# Reshaping a nanobody against an mRNA interferase

The target is an mRNA interferase from Spirochaetales, or possibly one domain of it. Its site combines strands with neighbouring loops.

Target sequence: MMNGEIWWIDFQEPRGSAPAFVRPGIIVQNDELNNSEINTTIVIPITTNCRLADYKGNVFLDKSETKLLKDSVALCTQITTVDKQALLERNSRMSKNSLNEVYQEVFWSLGN

Starting nanobody: EVQLVESGGGLVQAGGSLRLSCVASGIAFIGRPLAWYRQPPGNERDWVATILGRWISYADSVKGRFTVSRDNAKNTLYLQMNSLEPEDTATYYCWDPELEIWGQGTLVTVSS

Predicted starting complex, target first:
Amino acid sequence: MMNGEIWWIDFQEPRGSAPAFVRPGIIVQNDELNNSEINTTIVIPITTNCRLADYKGNVFLDKSETKLLKDSVALCTQITTVDKQALLERNSRMSKNSLNEVYQEVFWSLGN
Amino acid sequence: EVQLVESGGGLVQAGGSLRLSCVASGIAFIGRPLAWYRQPPGNERDWVATILGRWISYADSVKGRFTVSRDNAKNTLYLQMNSLEPEDTATYYCWDPELEIWGQGTLVTVSS
Repeated sequence: MMNGEIWWIDFQEPRGSAPAFVRPGIIVQNDELNNSEINTTIVIPITTNCRLADYKGNVFLDKSETKLLKDSVALCTQITTVDKQALLERNSRMSKNSLNEVYQEVFWSLGN
Repeated sequence: EVQLVESGGGLVQAGGSLRLSCVASGIAFIGRPLAWYRQPPGNERDWVATILGRWISYADSVKGRFTVSRDNAKNTLYLQMNSLEPEDTATYYCWDPELEIWGQGTLVTVSS
């Protein structure tokens, strides 16, 4: 997997009766770390609740950009570390412009 | 319009087997995550299993007894339930995490 790709991700690994929450997410970790032996990567969750696009810290994603079936929102305030094995299937890759918009909101969320 | 329709429920004696089907209309299942949930009488919905491509995960309570599969040509998700017990009595639903839609459910009753 590479930076800027959209993957289907298991955000909660099933252990016992815990439910599996399979959602799309954007890989935002640096590729030097992605290609290393580190077991984790950093992702931004995506939701189909498009009302959330109105809140600062979130980025609207057109379905033509994501290749998902619905318009969606990147939840840039919910930066999440996941195990690389939680990455289930690659969906698509974001355009450079859309990815830069996500980065801008992530940097804002981190205090910049 | 996209609809998910479950079928195959019924009354079965403990130790028996049953196969449930979930047929989609209006969209293809191929390349997309799908899940089975169940709702025992008077209780909340519990996760049963999720499938995405080759990845399949089961709740501990059904592991070894239930098998998820799909037939992409028939646009159908299956749940094969073996060694049924009374605690498996529930309405079973299929769930599409991307579209965030449920089927109408099919009732399974396991008699002692």

Numbering runs sequentially along each chain, without an antibody scheme. The target's strands contribute Trp8, Asp10, Val22, Leu88 and Glu89; its loops contribute Ser17 through Ala20, Thr48, and Leu68 through Lys70.

Nobody has measured binding here: every structure and outcome is a computed prediction. Each candidate is made from, and compared with, the working design, meaning the best so far. All substitutions are in the binder.

## Candidate 1

Q: What happens on changing Gly31 to Lys in CDR1 and Ser57 to Lys in CDR2?

A: The modelled interface improves, and both are kept. Neither original residue has a steady contact. Lys31 grazes target Glu89, while Lys57 forms a salt bridge with target Asp10, hydrogen-bonds to target Gln12 and rests against target Ala20. Positive charges plausibly suit these acidic spots, though neither lysine is tested alone.

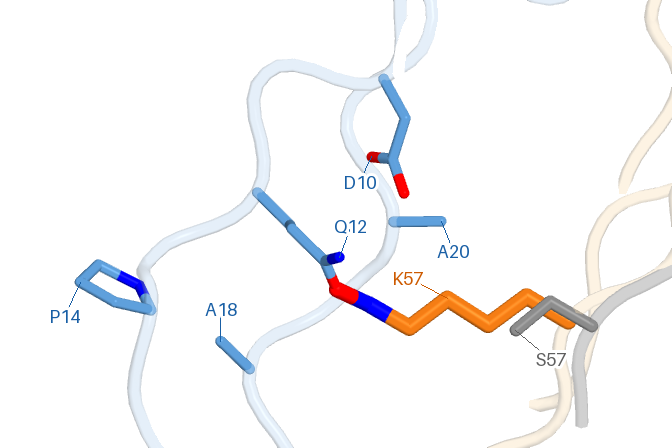
Ser57 to Lys near target Asp10, Gln12 and Ala20, with the old side chain gray, the new orange and target residues blue. These views use one predicted model apiece and draw its polar contacts as dashes; the text counts only contacts that most of the models share.

## Candidate 2

Q: How does Leu52 to Val in CDR2 fare?

A: The predicted effect is positive, so Val52 stays. It keeps leucine's contacts with target Trp8 and Leu88 and trades target Glu89 for Val22. The shorter branch may fit this hydrophobic patch better, although binder Trp47 and Trp55 lose some packing.

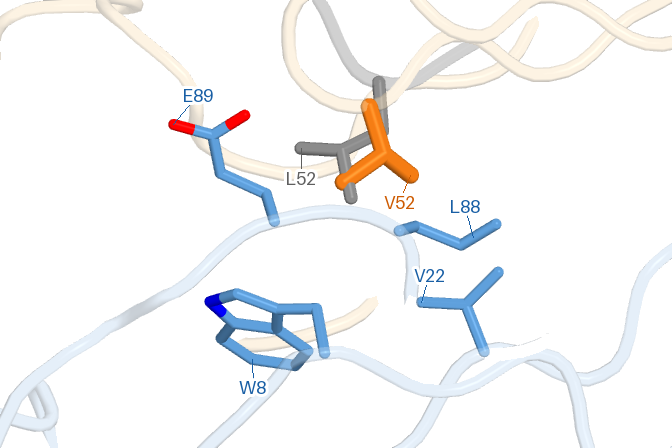
Leu52 to Val among target Trp8, Val22, Leu88 and Glu89.

## Candidate 3

Q: What about Ile27 to Thr in CDR1, with Glu98 to Arg and Leu99 to Met in CDR3?

A: The predicted loss is large. All three original residues lie against target Leu69, and Glu98 also hydrogen-bonds to its backbone. The candidate cannot be placed reliably, so the charge reversal is only a suspect.

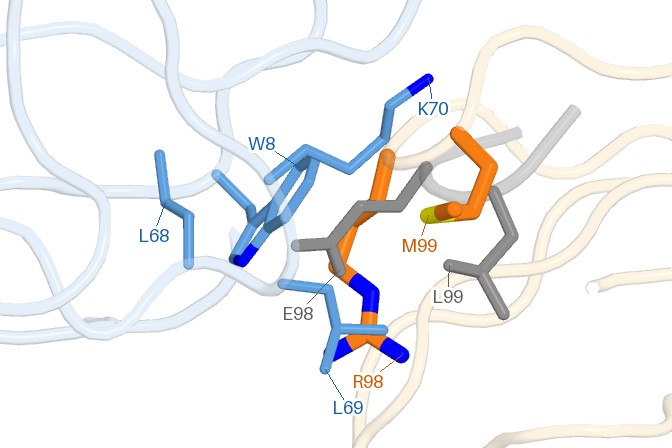
Glu98 to Arg and Leu99 to Met near target Trp8 and Leu69.

## Candidate 4

Q: How does CDR3 take Leu99 to Tyr with Glu100 to Gly?

A: The modelled interface deteriorates. Tyr99 keeps leucine's contact with target Leu69, and its backbone hydrogen-bonds to target Lys70. Gly100 gives up glutamate's faint contacts with target Thr48 and Lys70. Either change could be responsible.

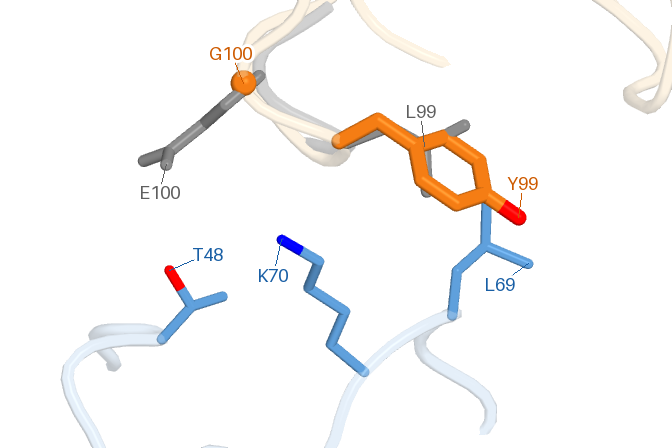
Leu99 to Tyr and Glu100 to Gly beside target Thr48, Leu69 and Lys70.

## Candidate 5

Q: What follows from Pro33 to Asp, Thr50 to Val and Glu98 to Asp, one in each CDR?

A: The result is far inferior by the score, with no dependable placement. In the working design, Pro33 meets target Trp8 and Val22, Thr50 meets target Ala20, and Glu98 spans target Trp8 and Leu69. A charge at 33 may suit its hydrophobic surroundings poorly.

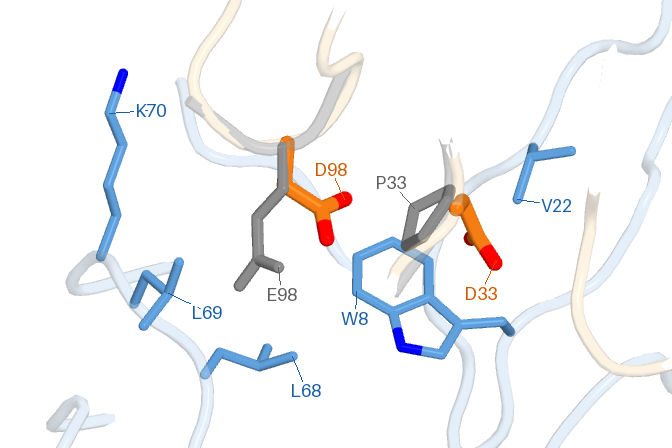
Glu98 to Asp and Pro33 to Asp, overlaid on the earlier pose, near target Trp8, Val22 and Leu69.

## Candidate 6

Q: What does Leu99 to Tyr do alone?

A: It is predicted to be very harmful. Tyrosine still touches target Leu69 and adds target Lys70, so the contacts do not explain the loss. Touching more of the target need not help.

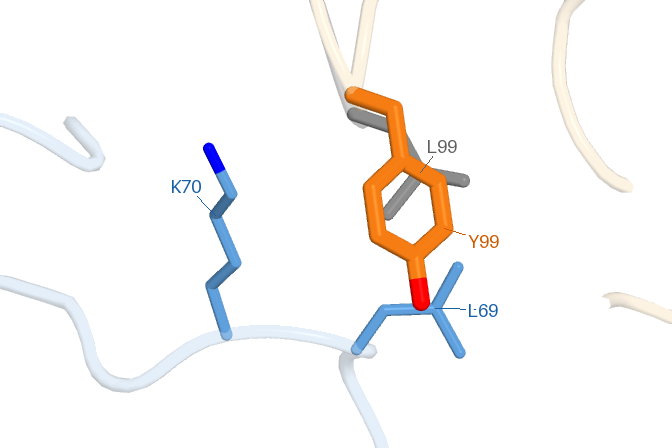
Leu99 to Tyr beside target Leu69 and Lys70.

## Candidate 7

Q: How do Val52 to Ile, Lys57 to Ser and Leu99 to Met fare together?

A: The modelled interface deteriorates sharply, and the binder's position becomes uncertain. The changes involve Val52's hydrophobic patch, Leu99's contact with target Leu69, and a hydrogen bond that Lys57 now makes to the backbone of target Ala18. Their effects cannot be separated.

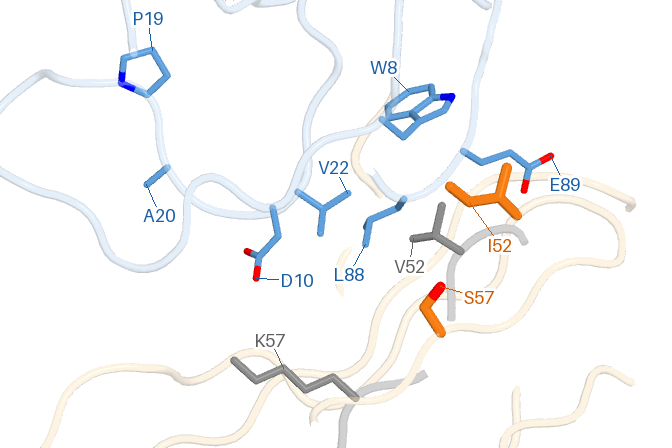
Val52 to Ile and Lys57 to Ser near target Trp8, Asp10 and Val22.

## Candidate 8

Q: What comes of Pro33 to Ala, plus Thr50 to Lys and Gly53 to Tyr in CDR2?

A: The predicted effect is strongly negative, and no trustworthy pose emerges. The proline ring facing target Trp8 and Val22 is removed, while larger side chains replace those near target Ala20 and Glu89. Lost packing or crowding could contribute.

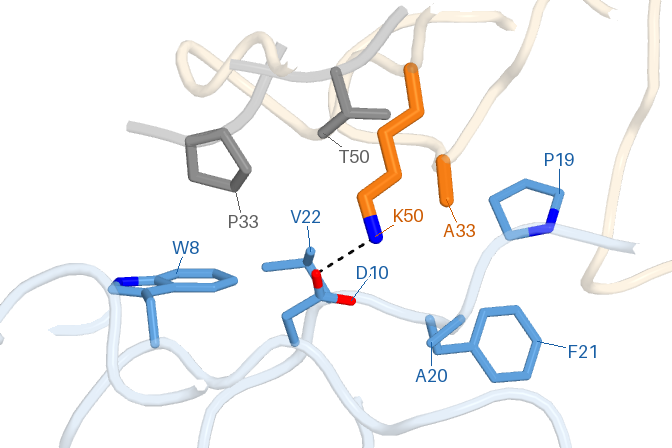
Thr50 to Lys and Pro33 to Ala near target Trp8, Ala20 and Val22.

## Candidate 9

Q: What is the effect of Lys31 to Thr?

A: It is predicted to be harmless but brings no gain, so Lys31 remains. By now the lysine forms a salt bridge with target Glu89. Threonine keeps only the packing, suggesting that the charge pair is dispensable.

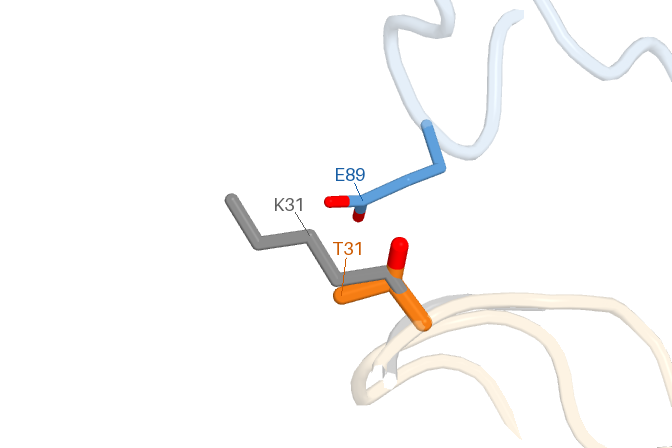
Lys31 to Thr beside target Glu89.

## Candidate 10

Q: What about Ile56 to Thr in CDR2 and Pro97 to Ile in CDR3?

A: The pair is predicted to be helpful and joins the working design. Position 56 has no steady contact either way, and position 97 shifts a glancing touch from target Arg23 to Val22. The benefit may be indirect: binder Glu100 gains a salt bridge with target Lys70, although binder Arg32 loses its packing against target Leu69.

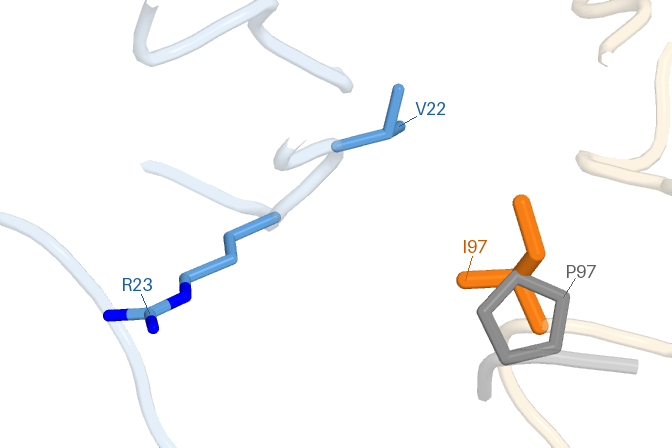
Pro97 to Ile near target Val22 and Arg23.

## Candidate 11

Q: How do Phe29 to Ile and Ile30 to Thr in CDR1 fare with Gly53 to Ser?

A: The candidate is superior by the score, and all three carry forward. Positions 29 and 30 make no steady contact before or after. Where glycine only brushes target Glu89, Ser53 sits against it and forms a hydrogen bond, a plausible but unisolated source of the gain.

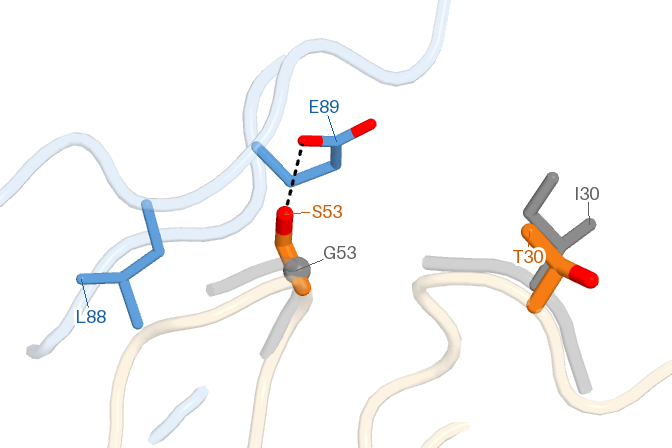
Gly53 to Ser and Ile30 to Thr, with target Leu88 and Glu89.

## Candidate 12

Q: What follows from Arg32 to Tyr in CDR1 and Leu99 to Glu?

A: A large predicted loss follows. Tyr32 turns a faint touch on target Leu69 into packing and a hydrogen bond to its backbone, while Glu99 reaches target Lys70 as well as Leu69. However, binder Glu100 loses its bonds to target Thr48 and Lys70, perhaps because the adjacent acids compete.

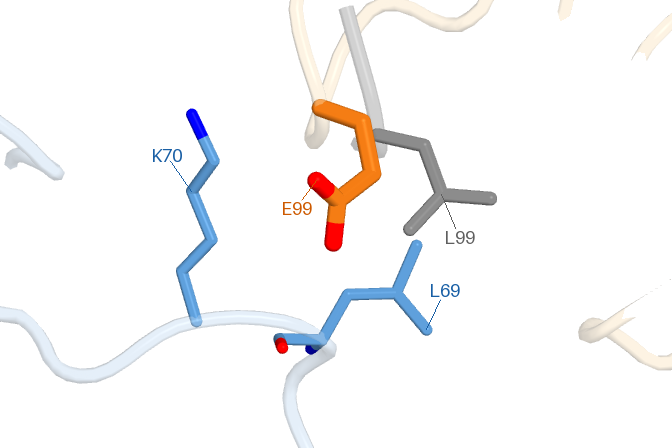
Leu99 to Glu beside target Leu69 and Lys70.

## Candidate 13

Q: What happens with Val52 to Thr, Ser53 to Asp and Glu98 to Asp?

A: The modelled interface deteriorates greatly, and the binder docks differently. Position 52 moves from target Val22 and Leu88 to Trp8, and position 53 from target Glu89 to Leu69. Asp98 leaves target Trp8 and Leu69 for Thr48 and a salt bridge with Lys70. Repulsion between binder Asp53 and target Glu89 might encourage the shift.

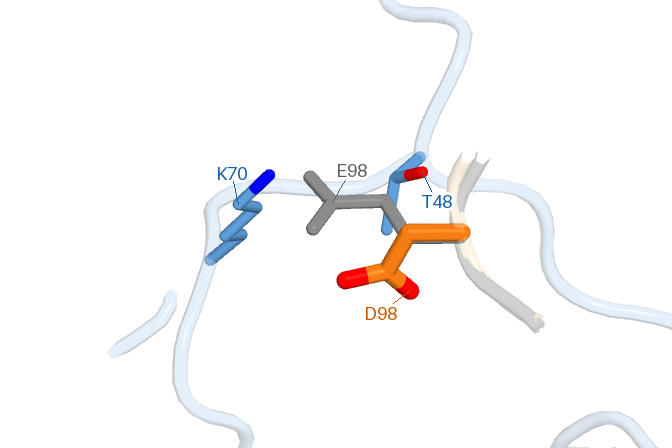
Glu98 to Asp near target Thr48 and Lys70, with the old binder overlaid on the new pose.

## Candidate 14

Q: How does Arg32 to Gln with Glu98 to Met compare?

A: It is inferior by the score. Gln32 settles closer against target Leu69. Met98 keeps target Trp8 and adds target Thr48, Leu68 and Lys70, but loses glutamate's packing and hydrogen bond at target Leu69. Extra packing may not replace that polar link.

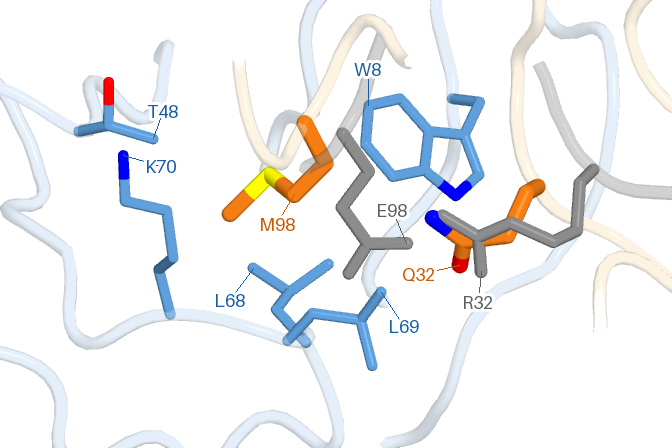
Glu98 to Met and Arg32 to Gln near target Trp8, Leu69 and Lys70.

## Candidate 15

Q: What do Pro33 to Asn and Glu100 to Asp do?

A: Together they are predicted to be very harmful. Asn33 only skims target Trp8, where proline packs. Asp100, possibly too short, loses the hydrogen bond to target Thr48 and the salt bridge to target Lys70. Binder Lys31 also loses its bridge to target Glu89.

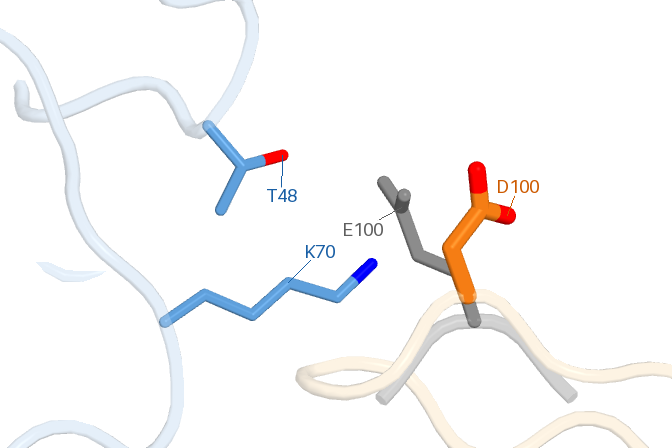
Glu100 to Asp beside target Thr48 and Lys70.

## Candidate 16

Q: What about Ser53 to Asn with Ile97 to Leu?

A: The predicted effect is neutral, and the working design stands. Asn53 preserves the hydrogen bond to target Glu89. Leu97 closes in on target Val22 as binder Val52 loses that contact, which may be an even trade.

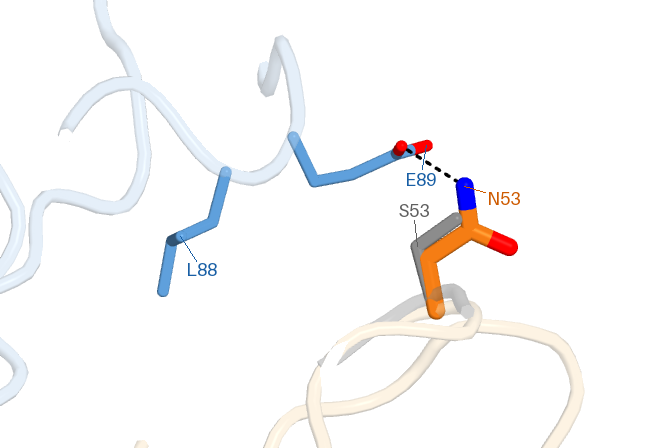
Ser53 to Asn near target Leu88 and Glu89.

## Candidate 17

Q: How do Lys57 to Phe and Glu98 to Ile fare?

A: They bring a large predicted loss and leave the pose unresolved. Lys57 now merely grazes target Ala20, whereas Glu98 hydrogen-bonds to the backbone of target Leu69. Isoleucine's side chain cannot do that, making position 98 the likelier cause.

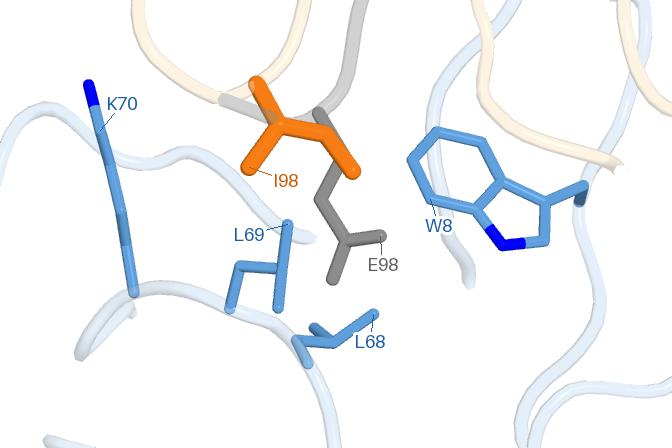
Glu98 to Ile near target Trp8 and Leu69.

## Candidate 18

Q: What does Thr50 to Ile do?

A: The modelled interface holds about level, and Thr50 stays. Isoleucine replaces light touches on target Ala20 and Val22 with packing against target Phe21 and Val22. There seems to be room for it, but no reward.

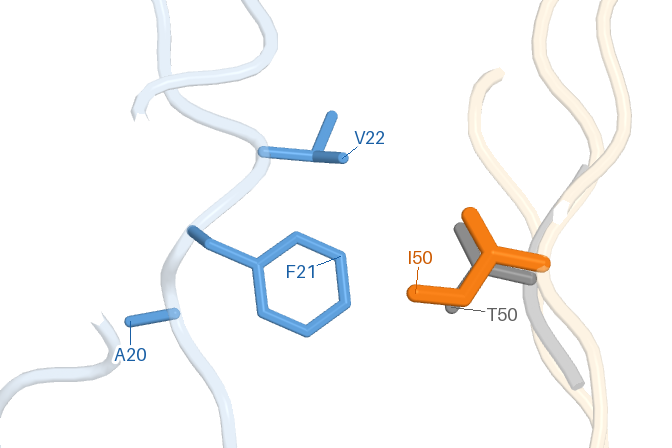
Thr50 to Ile beside target Ala20, Phe21 and Val22.

## Candidate 19

Q: What comes of Ile27 to Glu, Pro33 to Leu and Thr50 to Ala?

A: The predicted effect is negative. Leu33 keeps the contact with target Trp8, but position 27 loses its faint touch on target Leu69, and position 50 those on target Ala20 and Val22. Binder Val52 also leaves target Val22, so small packing losses may add up.

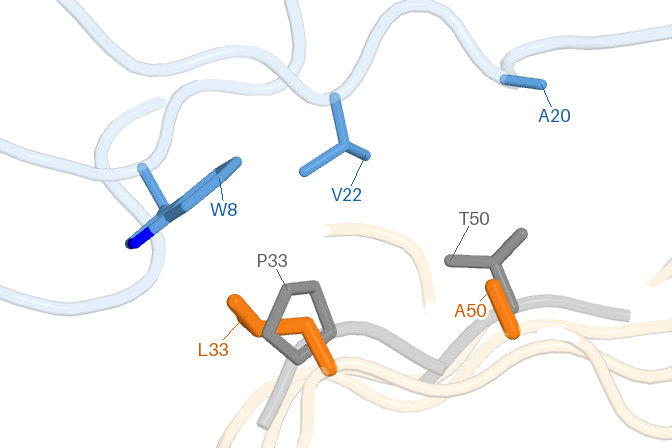
Pro33 to Leu and Thr50 to Ala near target Trp8, Ala20 and Val22.

## What this target wants

The best design is candidate 11, far superior to the start by the score and with a confidently predicted interface. It carries Phe29 to Ile, Ile30 to Thr, Gly31 to Lys, Leu52 to Val, Gly53 to Ser, Ile56 to Thr, Ser57 to Lys and Pro97 to Ile.

Final nanobody: EVQLVESGGGLVQAGGSLRLSCVASGIAITKRPLAWYRQPPGNERDWVATIVSRWTKYADSVKGRFTVSRDNAKNTLYLQMNSLEPEDTATYYCWDIELEIWGQGTLVTVSS

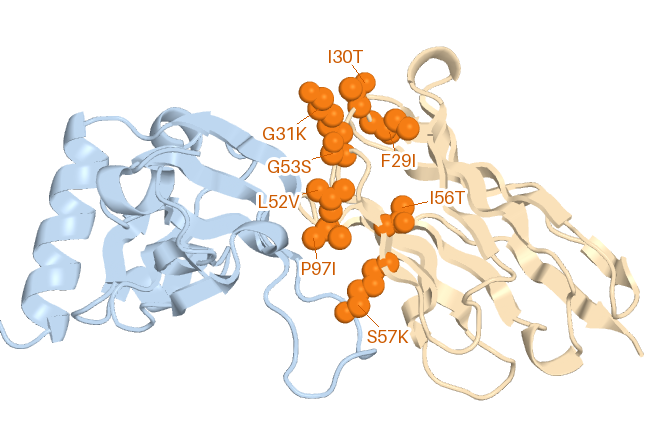
The final complex, with the target pale blue, the binder pale orange and side chains that differ from the start as orange spheres.

The predictions favor hydrophobic cover for target Trp8, Val22 and Leu88, supplied by the binder's compact Pro33 and Val52 and aromatic Trp55, while framework Trp47 lies against target Ala18 and Pro19. Beside target Glu89, they favor a neutral hydrogen-bond donor at binder position 53, either Ser or Asn, and accept Lys or Thr at 31.

In CDR3, they favor Glu98 against target Trp8 and the Leu69 backbone, Leu99 against target Leu69, and Glu100 reaching target Thr48 and Lys70. Every candidate altering binder position 33, 98, 99 or 100 shows a predicted loss, although only Leu99 to Tyr is tested alone. The predictions thus argue against tyrosine at 99 and, more tentatively, against replacing Pro33, shortening either glutamate, or placing an acid at 53 or 99.